Side-chain replacements in a minibinder against a RelE/ParE family toxin

A phenylalanine on a helix, with a leucine and a methionine one turn along, formed the greasy centre of an otherwise largely polar site. It belonged to the target, a type II toxin-antitoxin system RelE/ParE family toxin from Phenylobacterium aquaticum, and the starting binder was a helical protein of 93 residues. All structures and outcomes were computed, with each change judged from a predicted interface and never measured.

Target sequence: MRVRFTRRAFNDLMAQVDWLEQFSPDAARRASQSIQDTLAWLADYPLAAPRVDADHRDVAVRFGRDGFFIRYRIDREDLVVVRVFHGRQAR

Starting binder sequence: MKKSEQELYDLIEKFLSVESKTPEQKEELGKLAHKILSAMTKVDFPDKHSDTFQDVNFKQLAISANPQKLSEEEYESAKEALKKLKAILESMN

On the binder's second helix, L37, M40 and T41 covered the target's F10, H34 and S38 hydrogen-bonded to its D18, and E27 paired with its R29. The third helix ran from the target's R4 past F10 to Q33. Each round made several replacements in the binder and was compared with the parent, the best design up to then.

In round 1, D44->E/F53->L/L61->F was predicted to be, in a word, neutral. L53 withdrew from target F10 and only grazed R7, while F61 exchanged target F5 for S32 and I35, still touching L13 and Q36. E44 made no lasting contact. Gains and losses may have balanced, and the parent was kept.

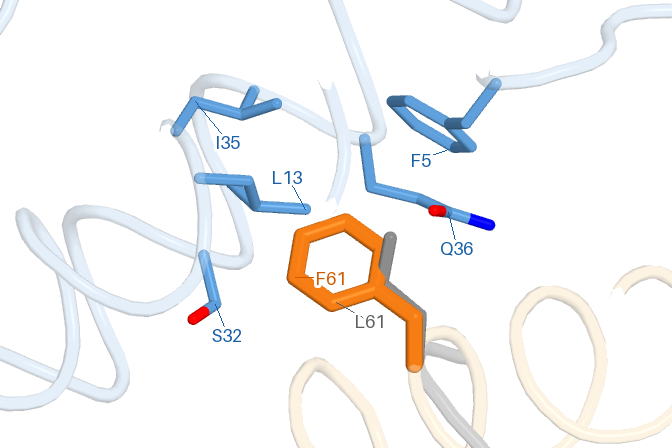
L61->F beside target F5, L13, S32, I35 and Q36, with the old side chain gray, the new one orange and target residues blue. Dashes in these pictures mark polar contacts in a single prediction; the text goes by what most predictions agree on, which may be fewer bonds.

Under E27->D/L37->F/F53->A, in round 2, the predicted interface became far weaker. No reliable binding mode emerged, leaving only the old contacts to reason from. Both L37 and F53 had rested on target F10, so enlarging one and truncating the other may have spoiled that fit, while D27 had less reach toward target R29.

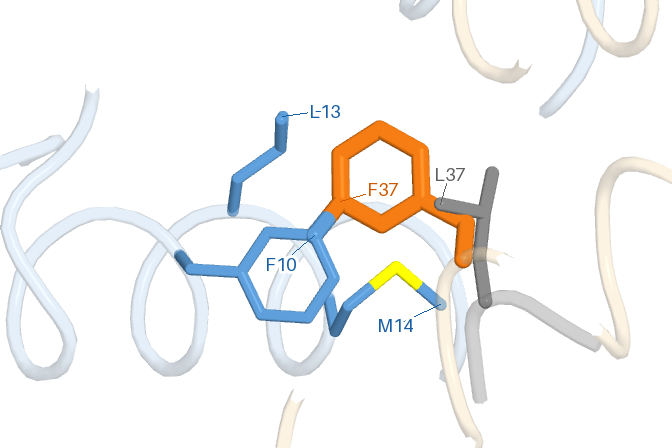
L37->F with target F10, L13 and M14.

Round 3's variant, L37->E/F53->V/L61->I, lost much of the parent's predicted strength. Its placement was uncertain. E37 put a charge where leucine had covered target F10 and M14, a plausible burial penalty, and the other replacements introduced β-branched residues, which helices accommodate less readily.

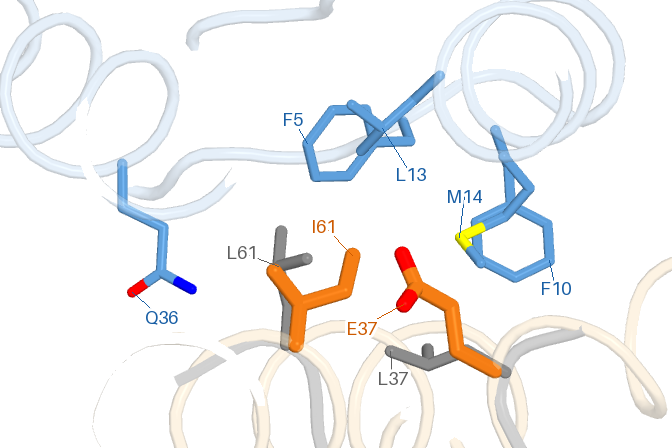
L61->I and L37->E, laid onto the parent's pose, with target F5, F10, L13, M14 and Q36.

In round 4, E27->R/S38->L/L61->I rendered the modelled binder far less sticky. R27 lost the salt bridge to the like-charged target R29, L38 lay against target M14 and D18 without serine's hydrogen bond, and I61 retained only target Q36. The hydrogen bonds from binder S64, A65 and N66 also vanished, suggesting that this end of the interface had loosened.

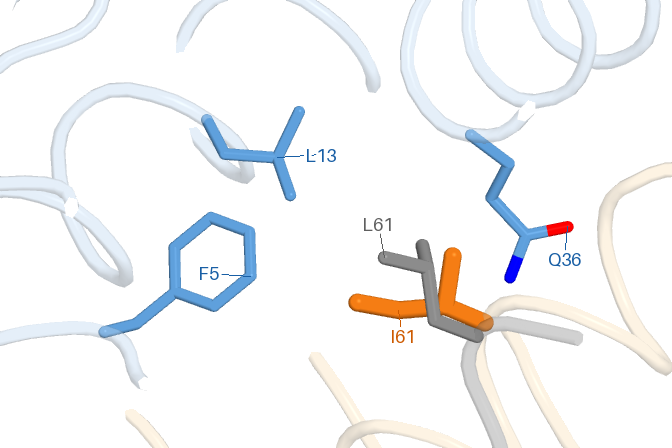
L61->I with target F5, L13 and Q36.

For S38->H/D51->A, in round 5, predicted affinity fell far below the parent's. The complex could not be modelled with confidence. Histidine was bulky for the place where serine had bonded to target D18, and alanine could not maintain the salt bridge to target R4; either might have been responsible.

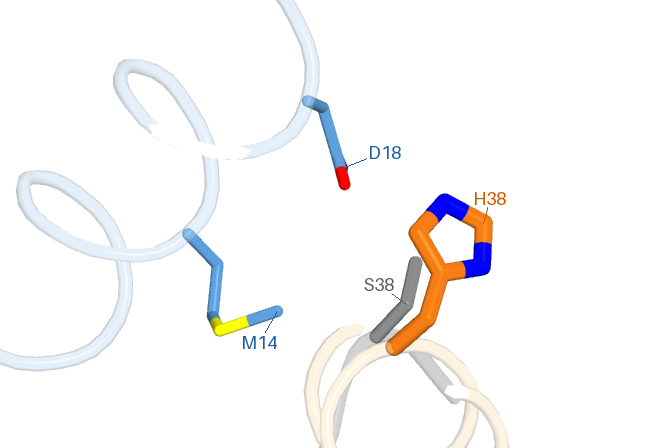
S38->H with target M14 and D18.

The computed verdict on S4->N/F53->E/N93->Q, in round 6, was favorable. Where phenylalanine had lain against target R7 and F10, E53 formed a salt bridge with R7, and binder D47 also paired with that arginine. Neither N4 nor Q93 engaged the target, so charge complementarity was the likeliest explanation, although it was not tested alone. This variant became the parent.

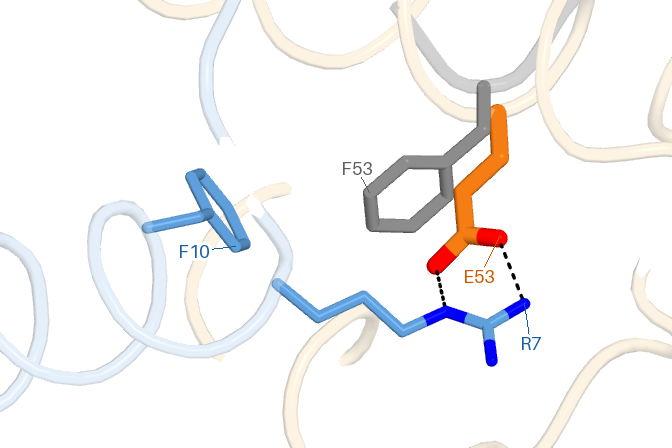
F53->E with target R7 and F10.

With K31->Q/E53->D, in round 7, the modelled interface grew weaker. D53 still paired with target R7, Q31 merely brushed target R29, and binder Q54 lost its packing on target F5 while gaining a hydrogen bond to R4. The shorter acid may have fitted less comfortably, but the contacts gave no clear explanation.

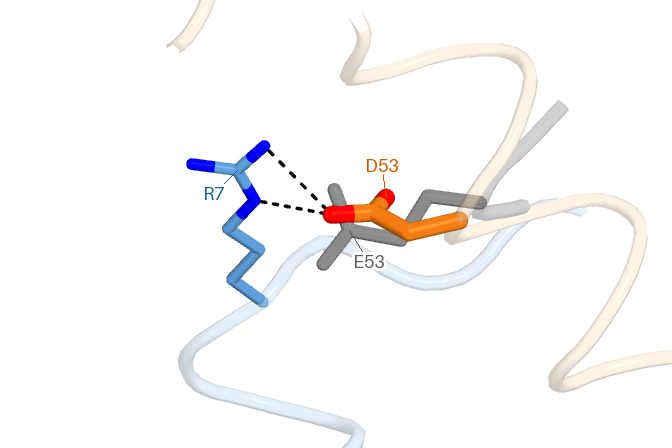
E53->D with target R7.

The interaction made by F45->S/F58->L/N66->R, in round 8, was predicted to be far weaker than the parent's. No dependable pose was found. In the parent, the F45 backbone had bonded to target R7, F58 had touched target V3, and N66 had met target Q33. These changes were too dispersed to single out a cause.

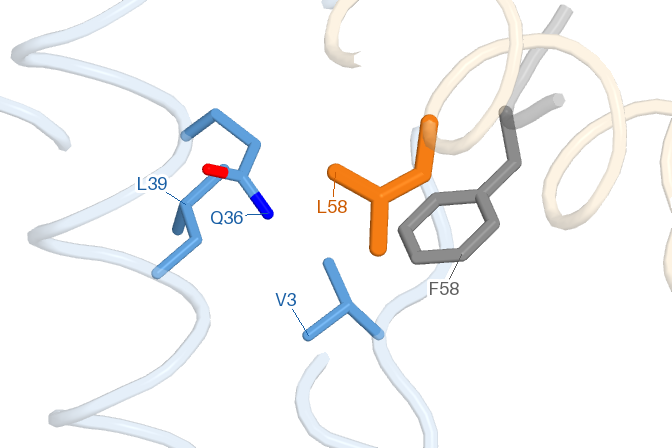
F58->L with target V3, Q36 and L39.

Round 9's K31->E/S38->I/T41->S left the binder much less adhesive in the prediction. I38 touched target M14 but could not hydrogen-bond to D18, and binder H34 lost its bond to that aspartate too. S41, lacking threonine's methyl group, released target F10 and N11, while E31 scarcely reached target R29. Polar pairing and nonpolar cover thus appeared to suffer together.

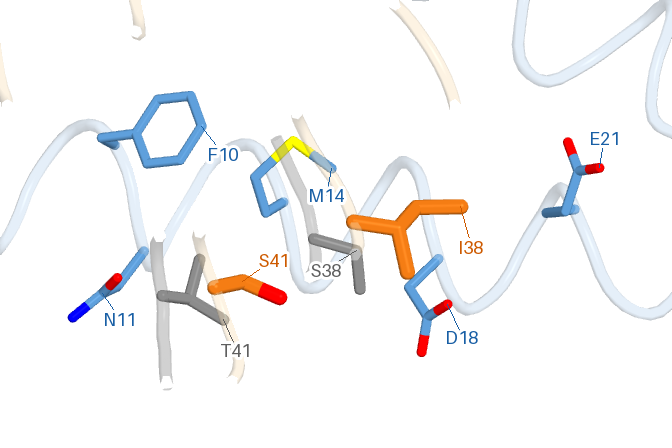
T41->S and S38->I with target F10, N11, M14, D18 and E21.

Predicted affinity dropped sharply with S38->A/L61->R/A65->L in round 10. The binder found no convincing position. Alanine removed the hydroxyl that had bonded to target D18, arginine brought charge to a contact with target L13, and leucine added bulk against target S32 and Q33.

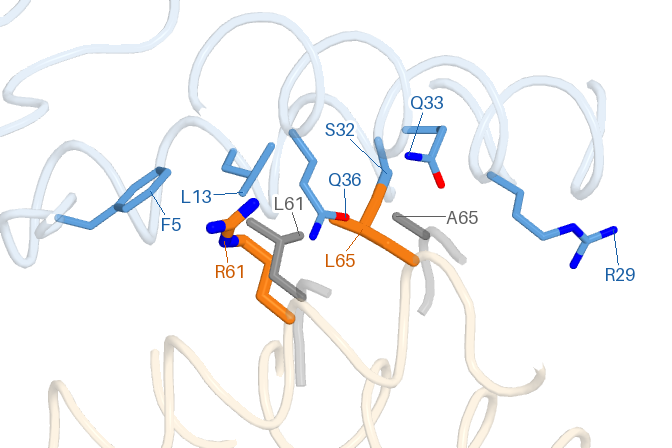
A65->L and L61->R with target F5, L13, R29, S32, Q33 and Q36.

In round 11, K48->D/Q54->N/N57->A was, by computation, an improvement. N54 kept the packing on target R4 and the hydrogen bond to the F5 backbone, and A57 still touched target F10. A small, helix-favoring, nonpolar residue may have suited that ring better than an amide. D48 made no steady contact, though it reversed a positive charge in the loop near target R7. All were carried forward, their separate contributions unknown.

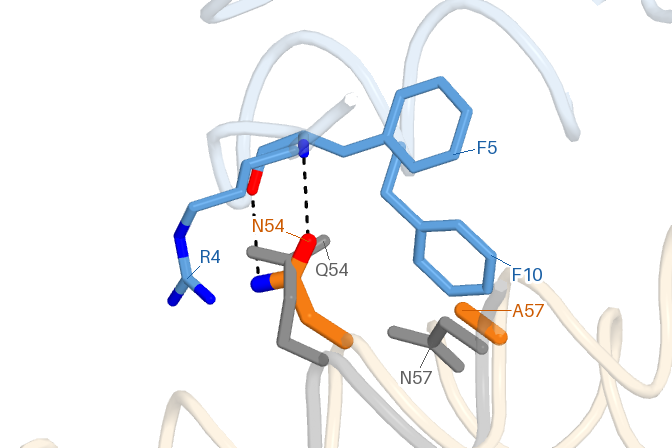
Q54->N and N57->A with target R4, F5 and F10.

Under L37->E/A57->P/S64->P, in round 12, the expected interface weakened greatly. There was no trustworthy pose. Besides placing a charge against target F10 and M14, the variant put prolines into the third helix, probably distorting the segment that had contacted target F10 and R29.

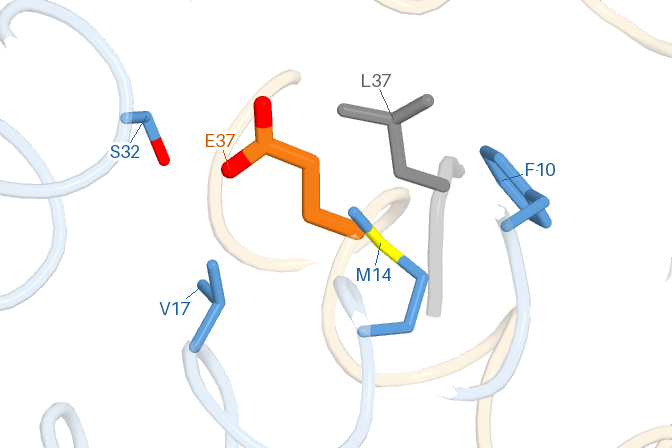
L37->E with target F10, M14, V17 and S32.

Round 13's variant, E27->D/A65->M, gave up much of the parent's computed strength. Its docking was unresolved. Aspartate may have fallen short of target R29, or methionine may have crowded target S32 and Q33, where alanine had allowed the backbone close enough to hydrogen-bond.

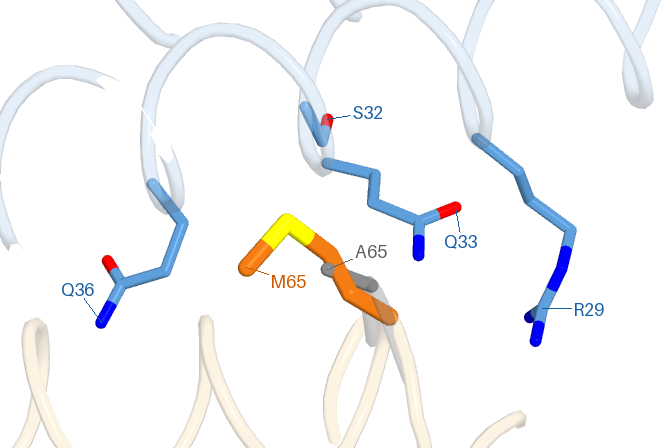
A65->M with target R29, S32, Q33 and Q36.

In round 14, E27->L/L37->F/N66->M made the binder far less sticky, as modelled. No pose could be trusted. Nonpolar side chains could not reproduce the salt bridge to target R29 or the hydrogen bond to Q33, and F37 may have been too large for the space beside target F10 and M14.

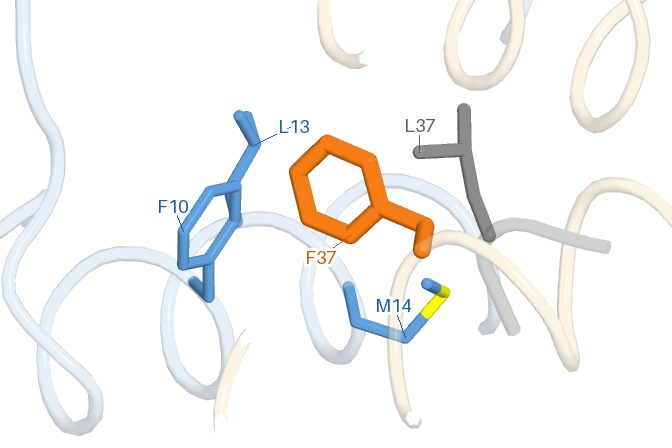
L37->F with target F10, L13 and M14.

With H49->M/F58->V, in round 15, predicted affinity rose above the parent's. Histidine had made no stable contact, whereas M49 lay against target F5, T6, R7 and F10, and the neighboring D48 gained a backbone hydrogen bond to R7. V58 touched target F5, where phenylalanine had touched V3. The flexible methionine plausibly extended the nonpolar interface, although valine may have shared the credit. Both entered the parent.

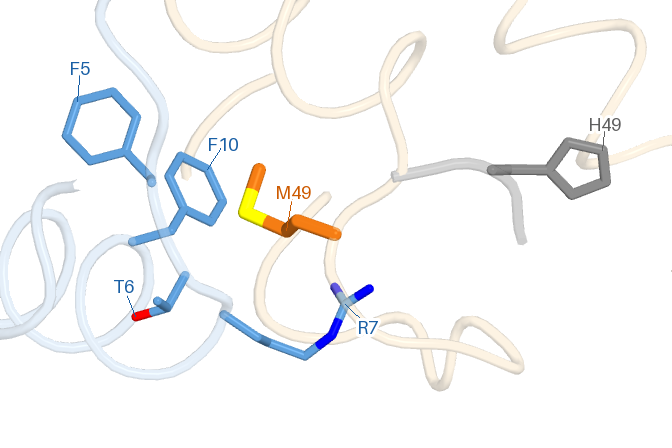
H49->M, with the old binder laid onto the new pose, beside target F5, T6, R7 and F10.

The prediction for H34->V/D48->E/A65->L, in round 16, was unfavorable. V34 lost histidine's packing on target V17 and E21 and its hydrogen bond to D18, while E48 remained bonded to target R7. L65 reached target Q36 as well as S32 and Q33, but the binder's E27 salt bridge and S38 hydrogen bond disappeared, suggesting that the second helix had eased away.

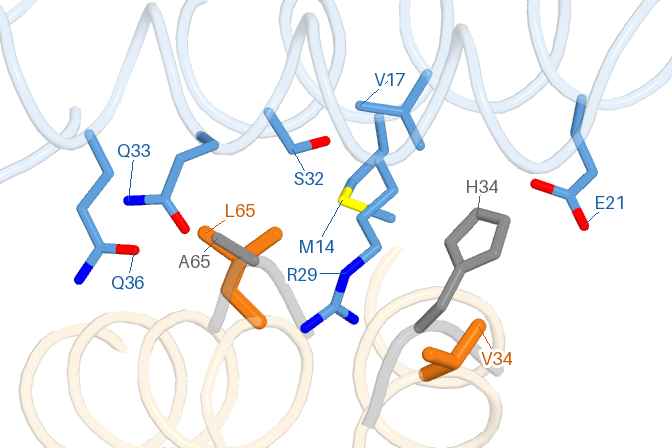
A65->L and H34->V with target M14, V17, E21, R29, S32, Q33 and Q36.

Under M40->L/S64->A, in round 17, the predicted interface became neither stronger nor weaker. L40 covered target F10 as methionine had, and A64 preserved the hydrogen bond to target R29, which came from the backbone and needed no hydroxyl. The parent was retained.

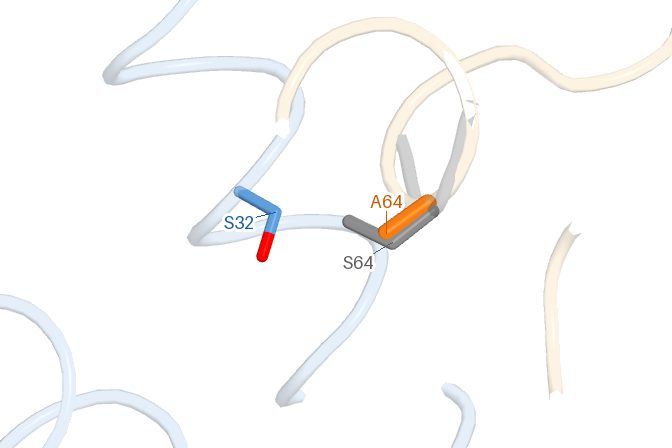
S64->A with target S32.

The best design was therefore that of round 15, carrying S4->N/K48->D/H49->M/F53->E/Q54->N/N57->A/F58->V/N93->Q. It was predicted to bind far better than the starting design, through a confidently modelled interface.

Final binder sequence: MKKNEQELYDLIEKFLSVESKTPEQKEELGKLAHKILSAMTKVDFPDDMSDTENDVAVKQLAISANPQKLSEEEYESAKEALKKLKAILESMQ

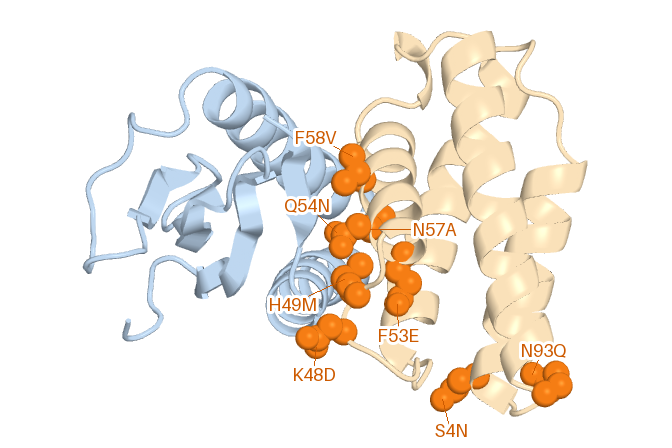
The final complex, with the target pale blue, the binder pale orange and side chains that differ from the start as orange spheres.

Overall, the predictions favored close-fitting nonpolar cover of the target's F5, F10, L13 and M14, supplied by binder L37, T41, M49, A57, V58 and L61, with methionine or leucine at position 40. Around this patch they favored complementary polar groups: binder E53 for target R7, D51 for R4, E27 for R29, H34 and S38 for D18, N54 for the F5 backbone and N66 for Q33. Small residues suited binder positions 64 and 65, whose backbones bonded to the target.

The predictions disfavored every variant that replaced binder E27, L37 or S38, enlarged A65, or put isoleucine or arginine at position 61, although phenylalanine there was tolerated. Shortening E53 and placing prolines in the third helix also accompanied predicted losses. Because replacements always came in groups, these preferences were inferences from combinations, but they pointed consistently toward keeping charge off the nonpolar centre and preserving the polar pairs at its rim.